The target was Response regulatory domain-containing protein.

Target sequence: MERENMKIMICDDDQGILDVLEMLLEPEGFEVSKEIDSTLLFDRIKTEKPDLLLLDLWMPVLSGYDLIKKIRKDREVKNLPVIVLSASRNEKDIALETGANHFMAKPFDIEEIILLVNESLGR

Starting minibinder sequence: SEEARKKLRNRMPLLDPEIKERFFRIAGEQKEVFEALRDELRRQLAELPEGEVEERKYLEAALADAEHYIEILKQAMEVYARAAAEVRAALQ

All structures here were predicted, and the binding outcomes were computed from them rather than measured.

The first mutant was D65I/Q75H, both in the binder's helix 3. D65 had packed against and hydrogen-bonded to target W58 and formed a salt bridge with target K106, while Q75 had touched target D109 and hydrogen-bonded to the backbone of target I110. The predicted effect was negative, so the starting sequence remained the working design. I65 and H75 still touched target W58 and I110, respectively, but the hydrogen bonds and salt bridge were gone. Packing alone probably could not replace them, though the cost could not be assigned to either mutation.

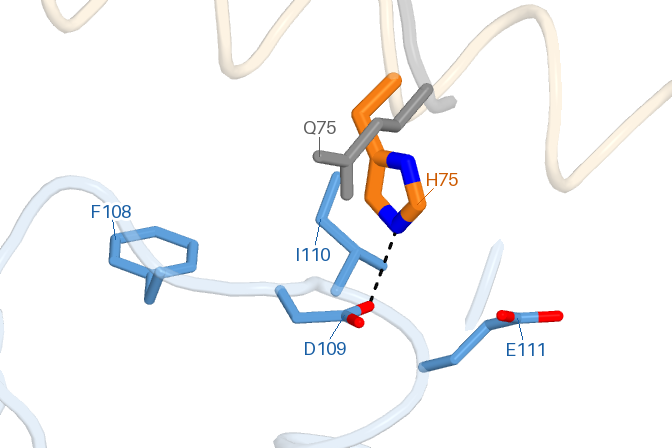
Q75H beside target F108, D109, I110 and E111, with the old side chain gray, the new one orange and target residues blue. These views use one predicted model apiece and draw its polar contacts as dashes; a bond that most other predictions lack is treated as absent in the text.

K6A/R82K changed a helix 1 lysine with no consistent target contact and a helix 3 arginine that formed a salt bridge with target E111. By the model, this mutant was about as likely to bind, and it was not kept. A6 made no lasting contact either, and K82 preserved the salt bridge, suggesting that either positive side chain could serve there.

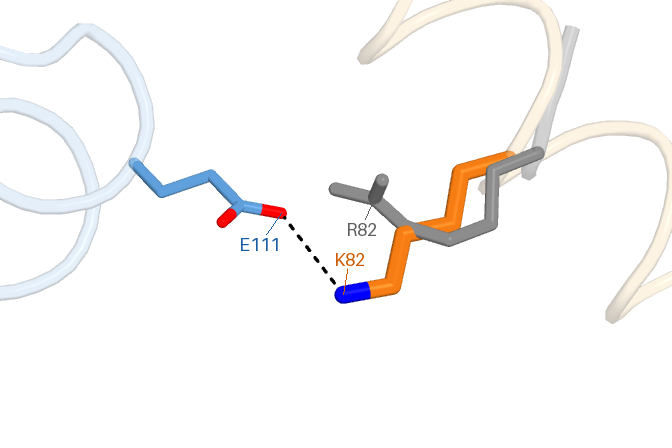
R82K with target E111.

K6N changed the same helix 1 lysine on its own. The predicted effect was neutral, and the working design stayed put. Asparagine did not engage the target either, which probably explains the tolerance. Elsewhere, the salt bridge from binder D65 to target K106 dropped out without an evident penalty.

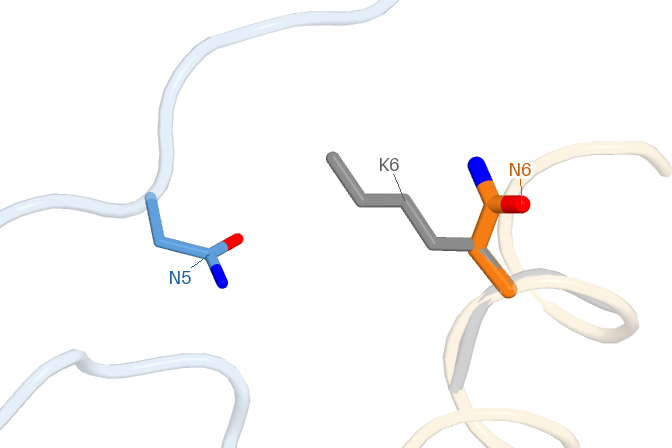
K6N with target N5.

F23M replaced a helix 2 phenylalanine that lay against target V20, M23 and L24. The mutant was far less likely to bind, by the model, and was dropped. It could not be placed reliably on the target, so there were no new contacts to read. Methionine is hydrophobic too, but this helical patch may need the broad, rigid face of a ring.

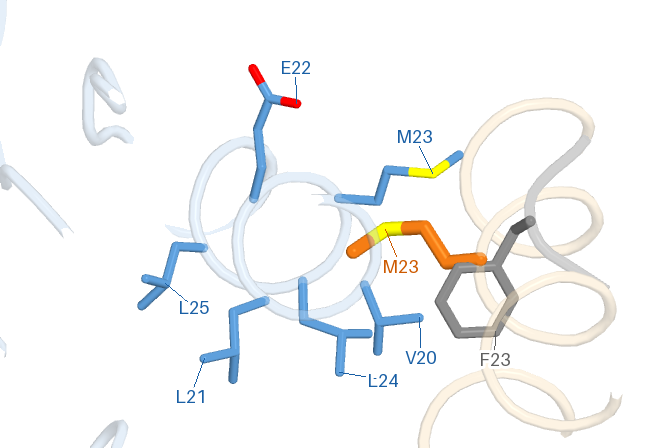
F23M overlaid on the working design's pose, with target V20 through L25.

V33N/Q75N paired a mutation at helix 2's V33, which had no regular target contact, with a shorter amide in place of Q75, the partner of target D109 and the I110 backbone. The predicted effect was large and positive, and this became the working design. N33 made no consistent contact, and N75 kept the glutamine's interactions. Binder Y69 gained packing and a hydrogen bond with target K106, binder H68 traded target F108 for A87, and binder I72 left target I110. The shorter amide may have let helix 3 settle more favorably, but neither mutation was tested alone.

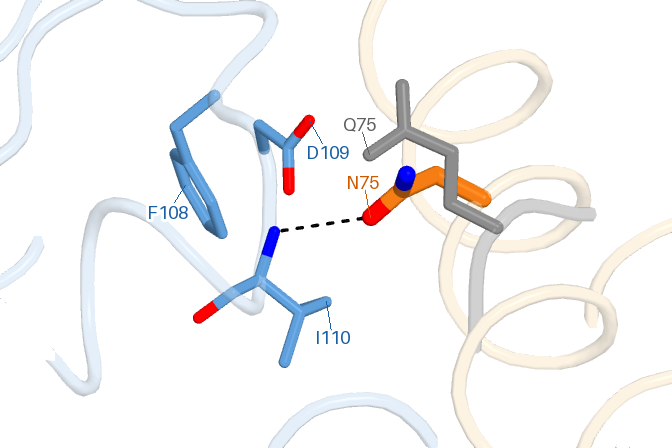
Q75N with target F108, D109 and I110.

On that background, I72L/A76M altered neighboring turns of helix 3. I72 had rested on target P107 and F108, and A76 had only grazed target V20, L24 and I110. The model made this mutant much less likely to bind, and it was set aside. No dependable arrangement of the complex emerged. Methionine may have overfilled the space at 76, although leucine's different branching could also have mattered.

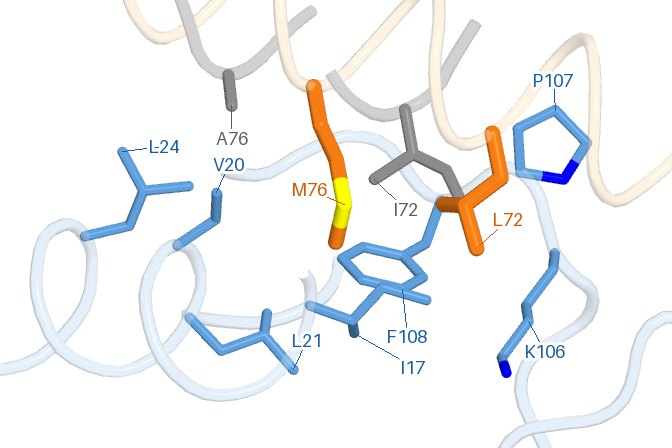
I72L/A76M with target residues including V20, L24, P107 and F108.

R11Y replaced the helix 1 arginine that leaned on target P27 and formed a salt bridge with target E28. Its predicted effect was strongly negative, so R11 stayed. Tyrosine touched both residues and even hydrogen-bonded to E28, but the charge pairing was lost, as was binder L14's contact with target P27. A neutral hydrogen bond was apparently a poor substitute beside this glutamate.

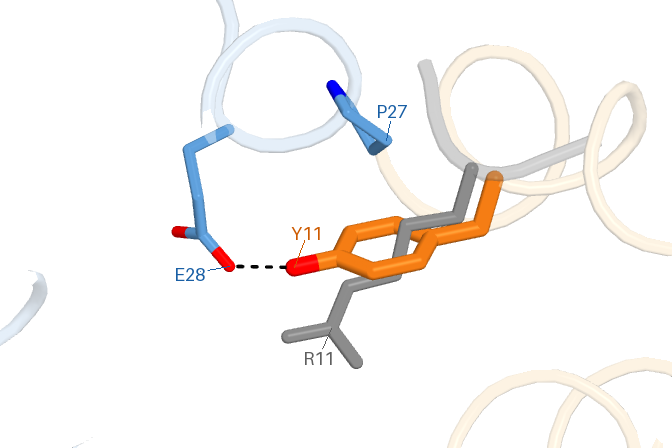
R11Y with target P27 and E28.

In K7L/Y69M, the helix 1 lysine had only brushed target P27. Y69, in helix 3, had hydrogen-bonded to target D12, D56 and K106 and packed against target I17 and K106. The mutant came out less likely to bind in the model and was not kept. L7 remained peripheral, while M69 kept the packing without the hydrogen bonds. Losing the tyrosine hydroxyl, which can both donate and accept such bonds, seemed the likelier cause.

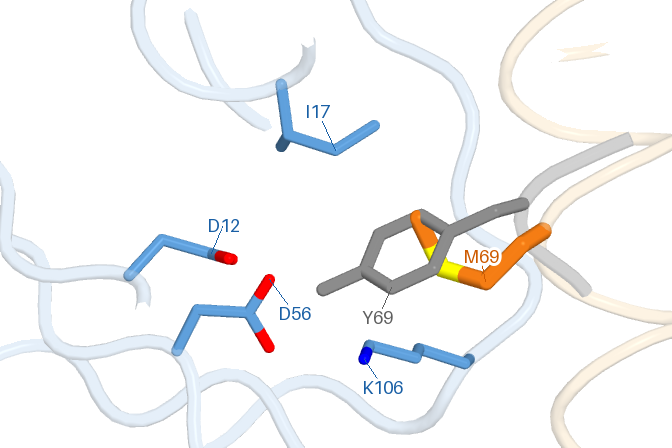
Y69M with target D12, I17, D56 and K106.

Y69F/L73R removed that hydroxyl and also replaced the helix 3 leucine that sat against target I17 and V20. The predicted effect was severely negative, and both mutations were discarded. The model found no trustworthy placement for the binder. Putting a charge against hydrophobic side chains while giving up the tyrosine's hydrogen bonds was a plausible explanation, but the contributions could not be separated.

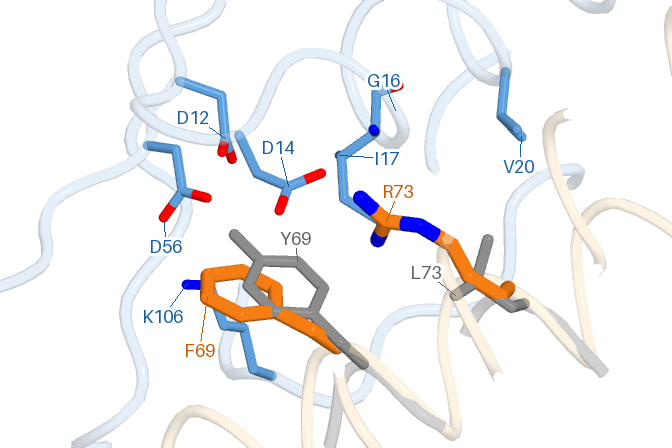
Y69F/L73R overlaid on the working design's pose, with target residues including D12, I17, V20, D56 and K106.

I26M/A61Q lengthened a helix 2 residue touching target D19 and a helix 3 residue touching target W58. By the model, binding became far less likely, and the working design was unchanged. The complex was too uncertain to interpret. Either longer side chain might have crowded its target neighbor, but no contacts were available to confirm that.

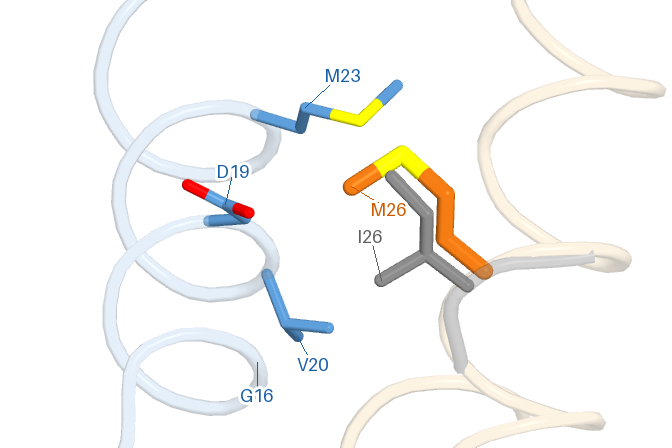
I26M with target G16, D19, V20 and M23.

I72W/A76F put aromatic rings where isoleucine had met target P107 and F108 and alanine had skimmed target V20, L24 and I110. A large negative predicted effect ruled the pair out. As with I72L/A76M, the binder had no reliable position. Both mutants enlarged residue 76, consistent with limited room there, though both also changed 72.

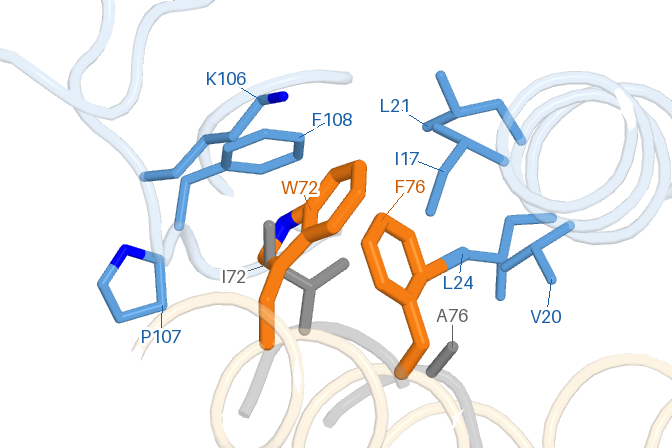
I72W/A76F with target residues including V20, L24, P107 and F108.

R82L exchanged the helix 3 arginine paired with target E111 for a hydrophobic residue. This mutant was less likely to bind, according to the model, so arginine was retained. Leucine lost the salt bridge and found no stable contact in its place. Together with the tolerated lysine in K6A/R82K, this suggested that positive charge was what mattered at 82.

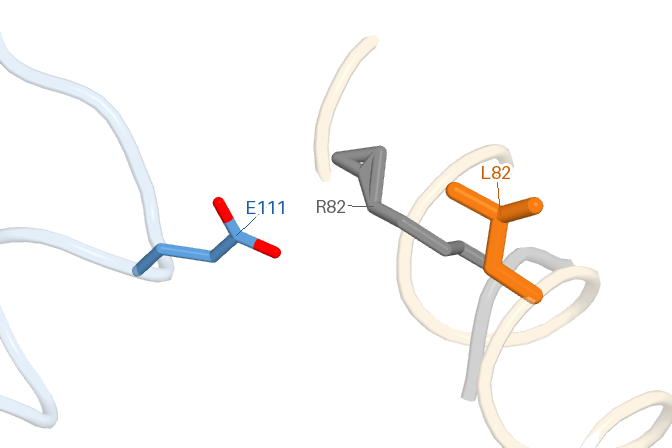
R82L with target E111.

I72M changed only the isoleucine lying against target P107 and F108. The predicted effect was roughly neutral, and I72 was kept. Methionine reached target I17 and I110 instead, and binder A76 also came against target I110. One set of hydrophobic contacts seemed to compensate for another. That tolerance cast more suspicion on 76 in the earlier pairs, without showing that leucine or tryptophan would fit at 72.

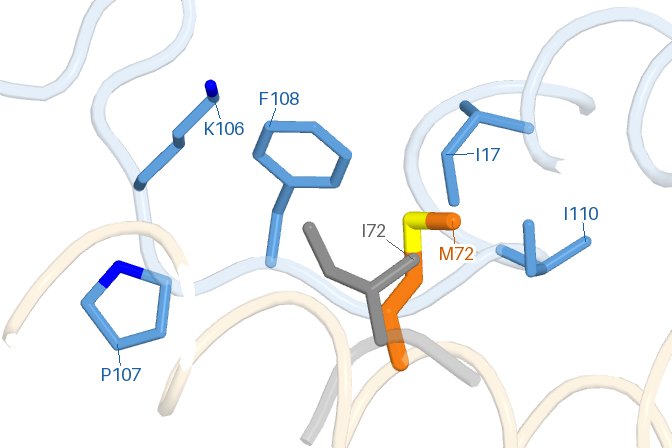
I72M with target I17, K106, P107, F108 and I110.

L14F/I26V enlarged a helix 1 residue touching target P27 and trimmed the helix 2 residue touching target D19. The model rated it about equally likely to bind, and it was not adopted. F14 reached target L24 as well as P27, while V26 made only glancing contact with target G16, D19 and V20. A gain and a loss may have canceled, or neither may have mattered much.

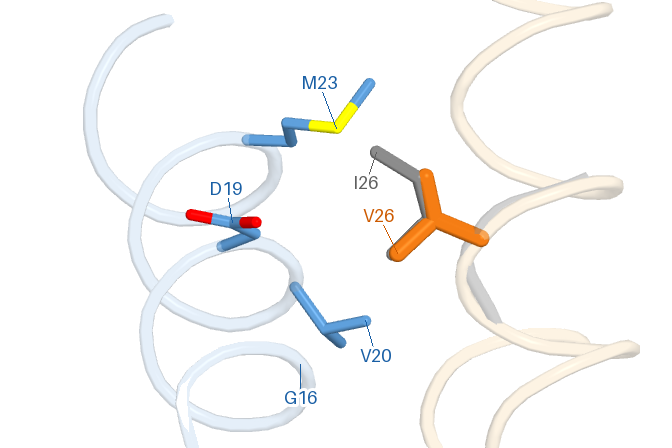
I26V with target G16, D19, V20 and M23.

E71R/N75V reversed the charge of a helix 3 residue resting on target P107 and replaced the asparagine that met target D109 and the I110 backbone. The predicted effect was strongly negative, and neither mutation went forward. R71 still touched target P107 and V75 still touched target D109, but valine's side chain could not hydrogen-bond to the backbone. Binder Y69 also lost its hydrogen bond to target K106. Those losses probably contributed, though the charge reversal could have too.

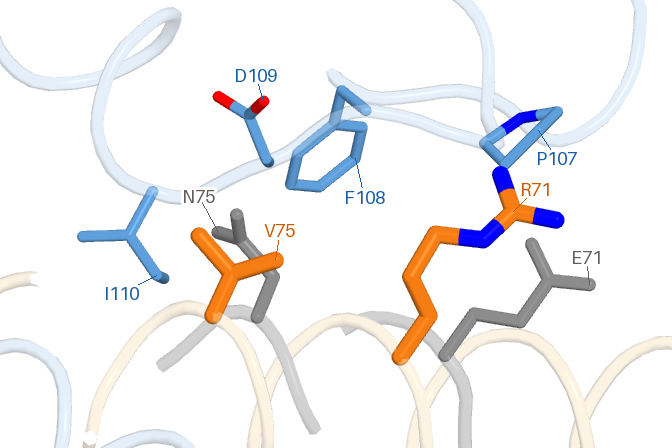
E71R/N75V with target P107, F108, D109 and I110.

A27G/F34W changed helix 2, where A27 had lightly touched target V20 and F34 had packed against target D14 and I17. This mutant was much less likely to bind, by the model, and was rejected. The binder shifted on the target, leaving W34 scarcely in reach of target I17 and separating binder R11 from target P27 and E28. The larger ring may have fitted poorly, and glycine may have loosened the helix.

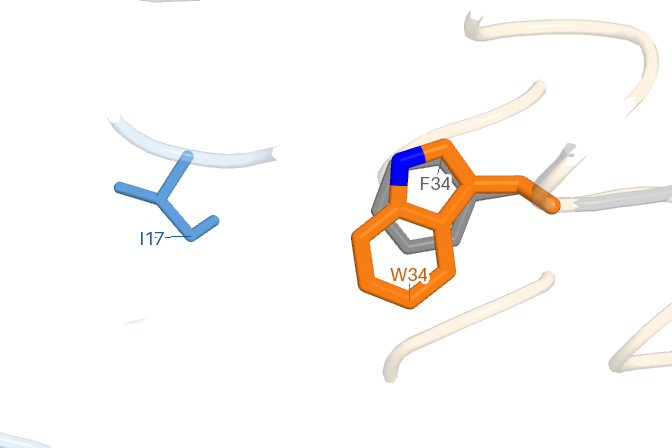
F34W with target I17, the earlier binder superimposed on the mutant's pose.

F34Y/N75H added a hydroxyl to the ring beside target D14 and I17 and put histidine at the position hydrogen-bonded to target I110. The predicted effect was large and negative, leaving the working design as it was. Y34 hydrogen-bonded to target D14 but lost its packing, and H75 touched target D109 without the backbone bond. Every mutant with histidine or valine at 75 had lost that bond and fared worse, suggesting it mattered, although each carried another mutation.

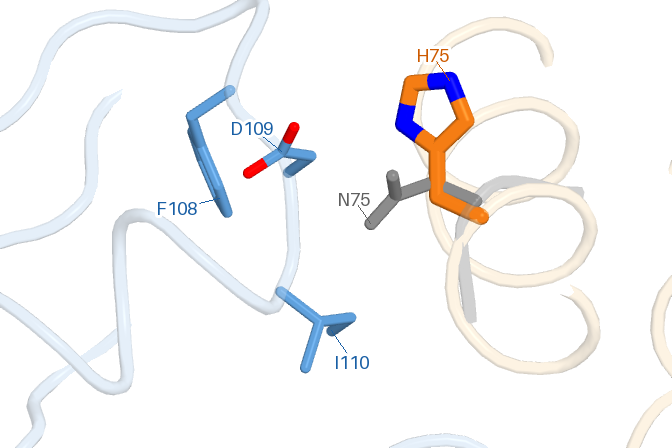
N75H with target F108, D109 and I110.

H68A shortened the helix 3 histidine that lay against target A87, K106 and P107. By the model, the mutant was more likely to bind, and it became the working design. Alanine kept the contacts with target K106 and P107 but not A87. Binder I26 gained contact with target G16, while binder D65 sat close to the like-charged target D56. These contacts did not clearly explain the gain, though a small, helix-favoring residue may simply have fitted more easily.

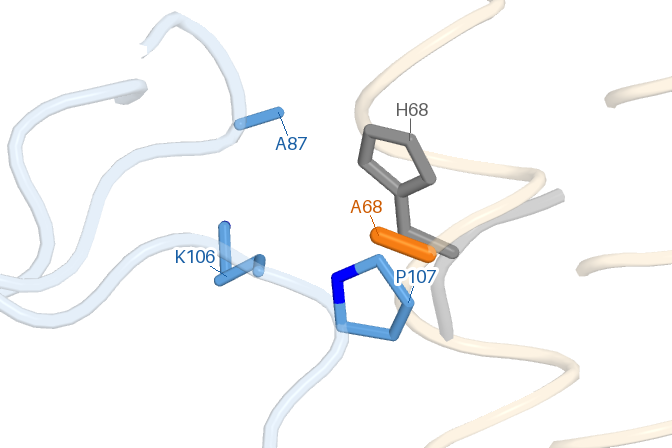
H68A with target A87, K106 and P107.

The best design overall was V33N/H68A/Q75N. It had a confidently predicted interface and was far more likely to bind than the start, by the model.

Final sequence: SEEARKKLRNRMPLLDPEIKERFFRIAGEQKENFEALRDELRRQLAELPEGEVEERKYLEAALADAEAYIEILKNAMEVYARAAAEVRAALQ

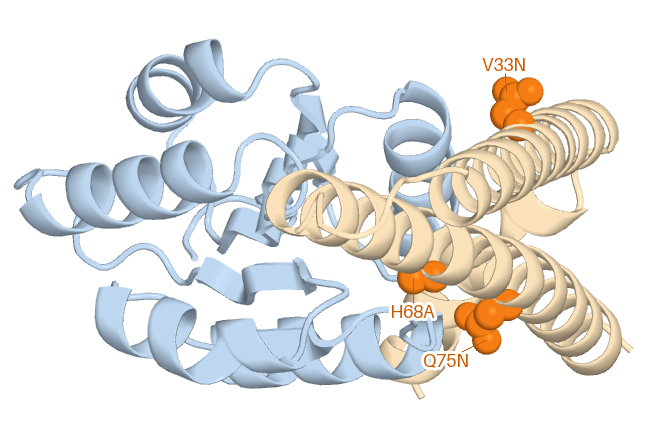
The whole final complex, with the target pale blue, the binder pale orange and the V33N, H68A and Q75N side chains as orange spheres.

For this target, the predictions favored a hydrophobic center, with binder F23, L73 and Y80 covering the target's I17, V20, M23 and L24 between them, and binder F34 beside target D14 and I17. Around it they favored specific polar partners: arginine at 11 for target E28, a positive side chain at 82 for target E111, tyrosine at 69 for target D12, D56 and K106, and an amide at 75 for the target's I110 backbone. Asparagine at 75 did best, in combination with N33. The best design also kept D65 beside target W58 and K106.

Alanine was preferred to histidine at binder position 68, position 72 accepted isoleucine or methionine, and position 6 mattered little. Single mutations argued against replacing F23 with methionine or removing the charge at 11 or 82. With less certainty, because the mutations came in pairs, the predictions also disfavored bulk at 61 or 76, a charge at 73, tyrosine or tryptophan at 34, and side chains that gave up the hydrogen bonds at 69 or 75.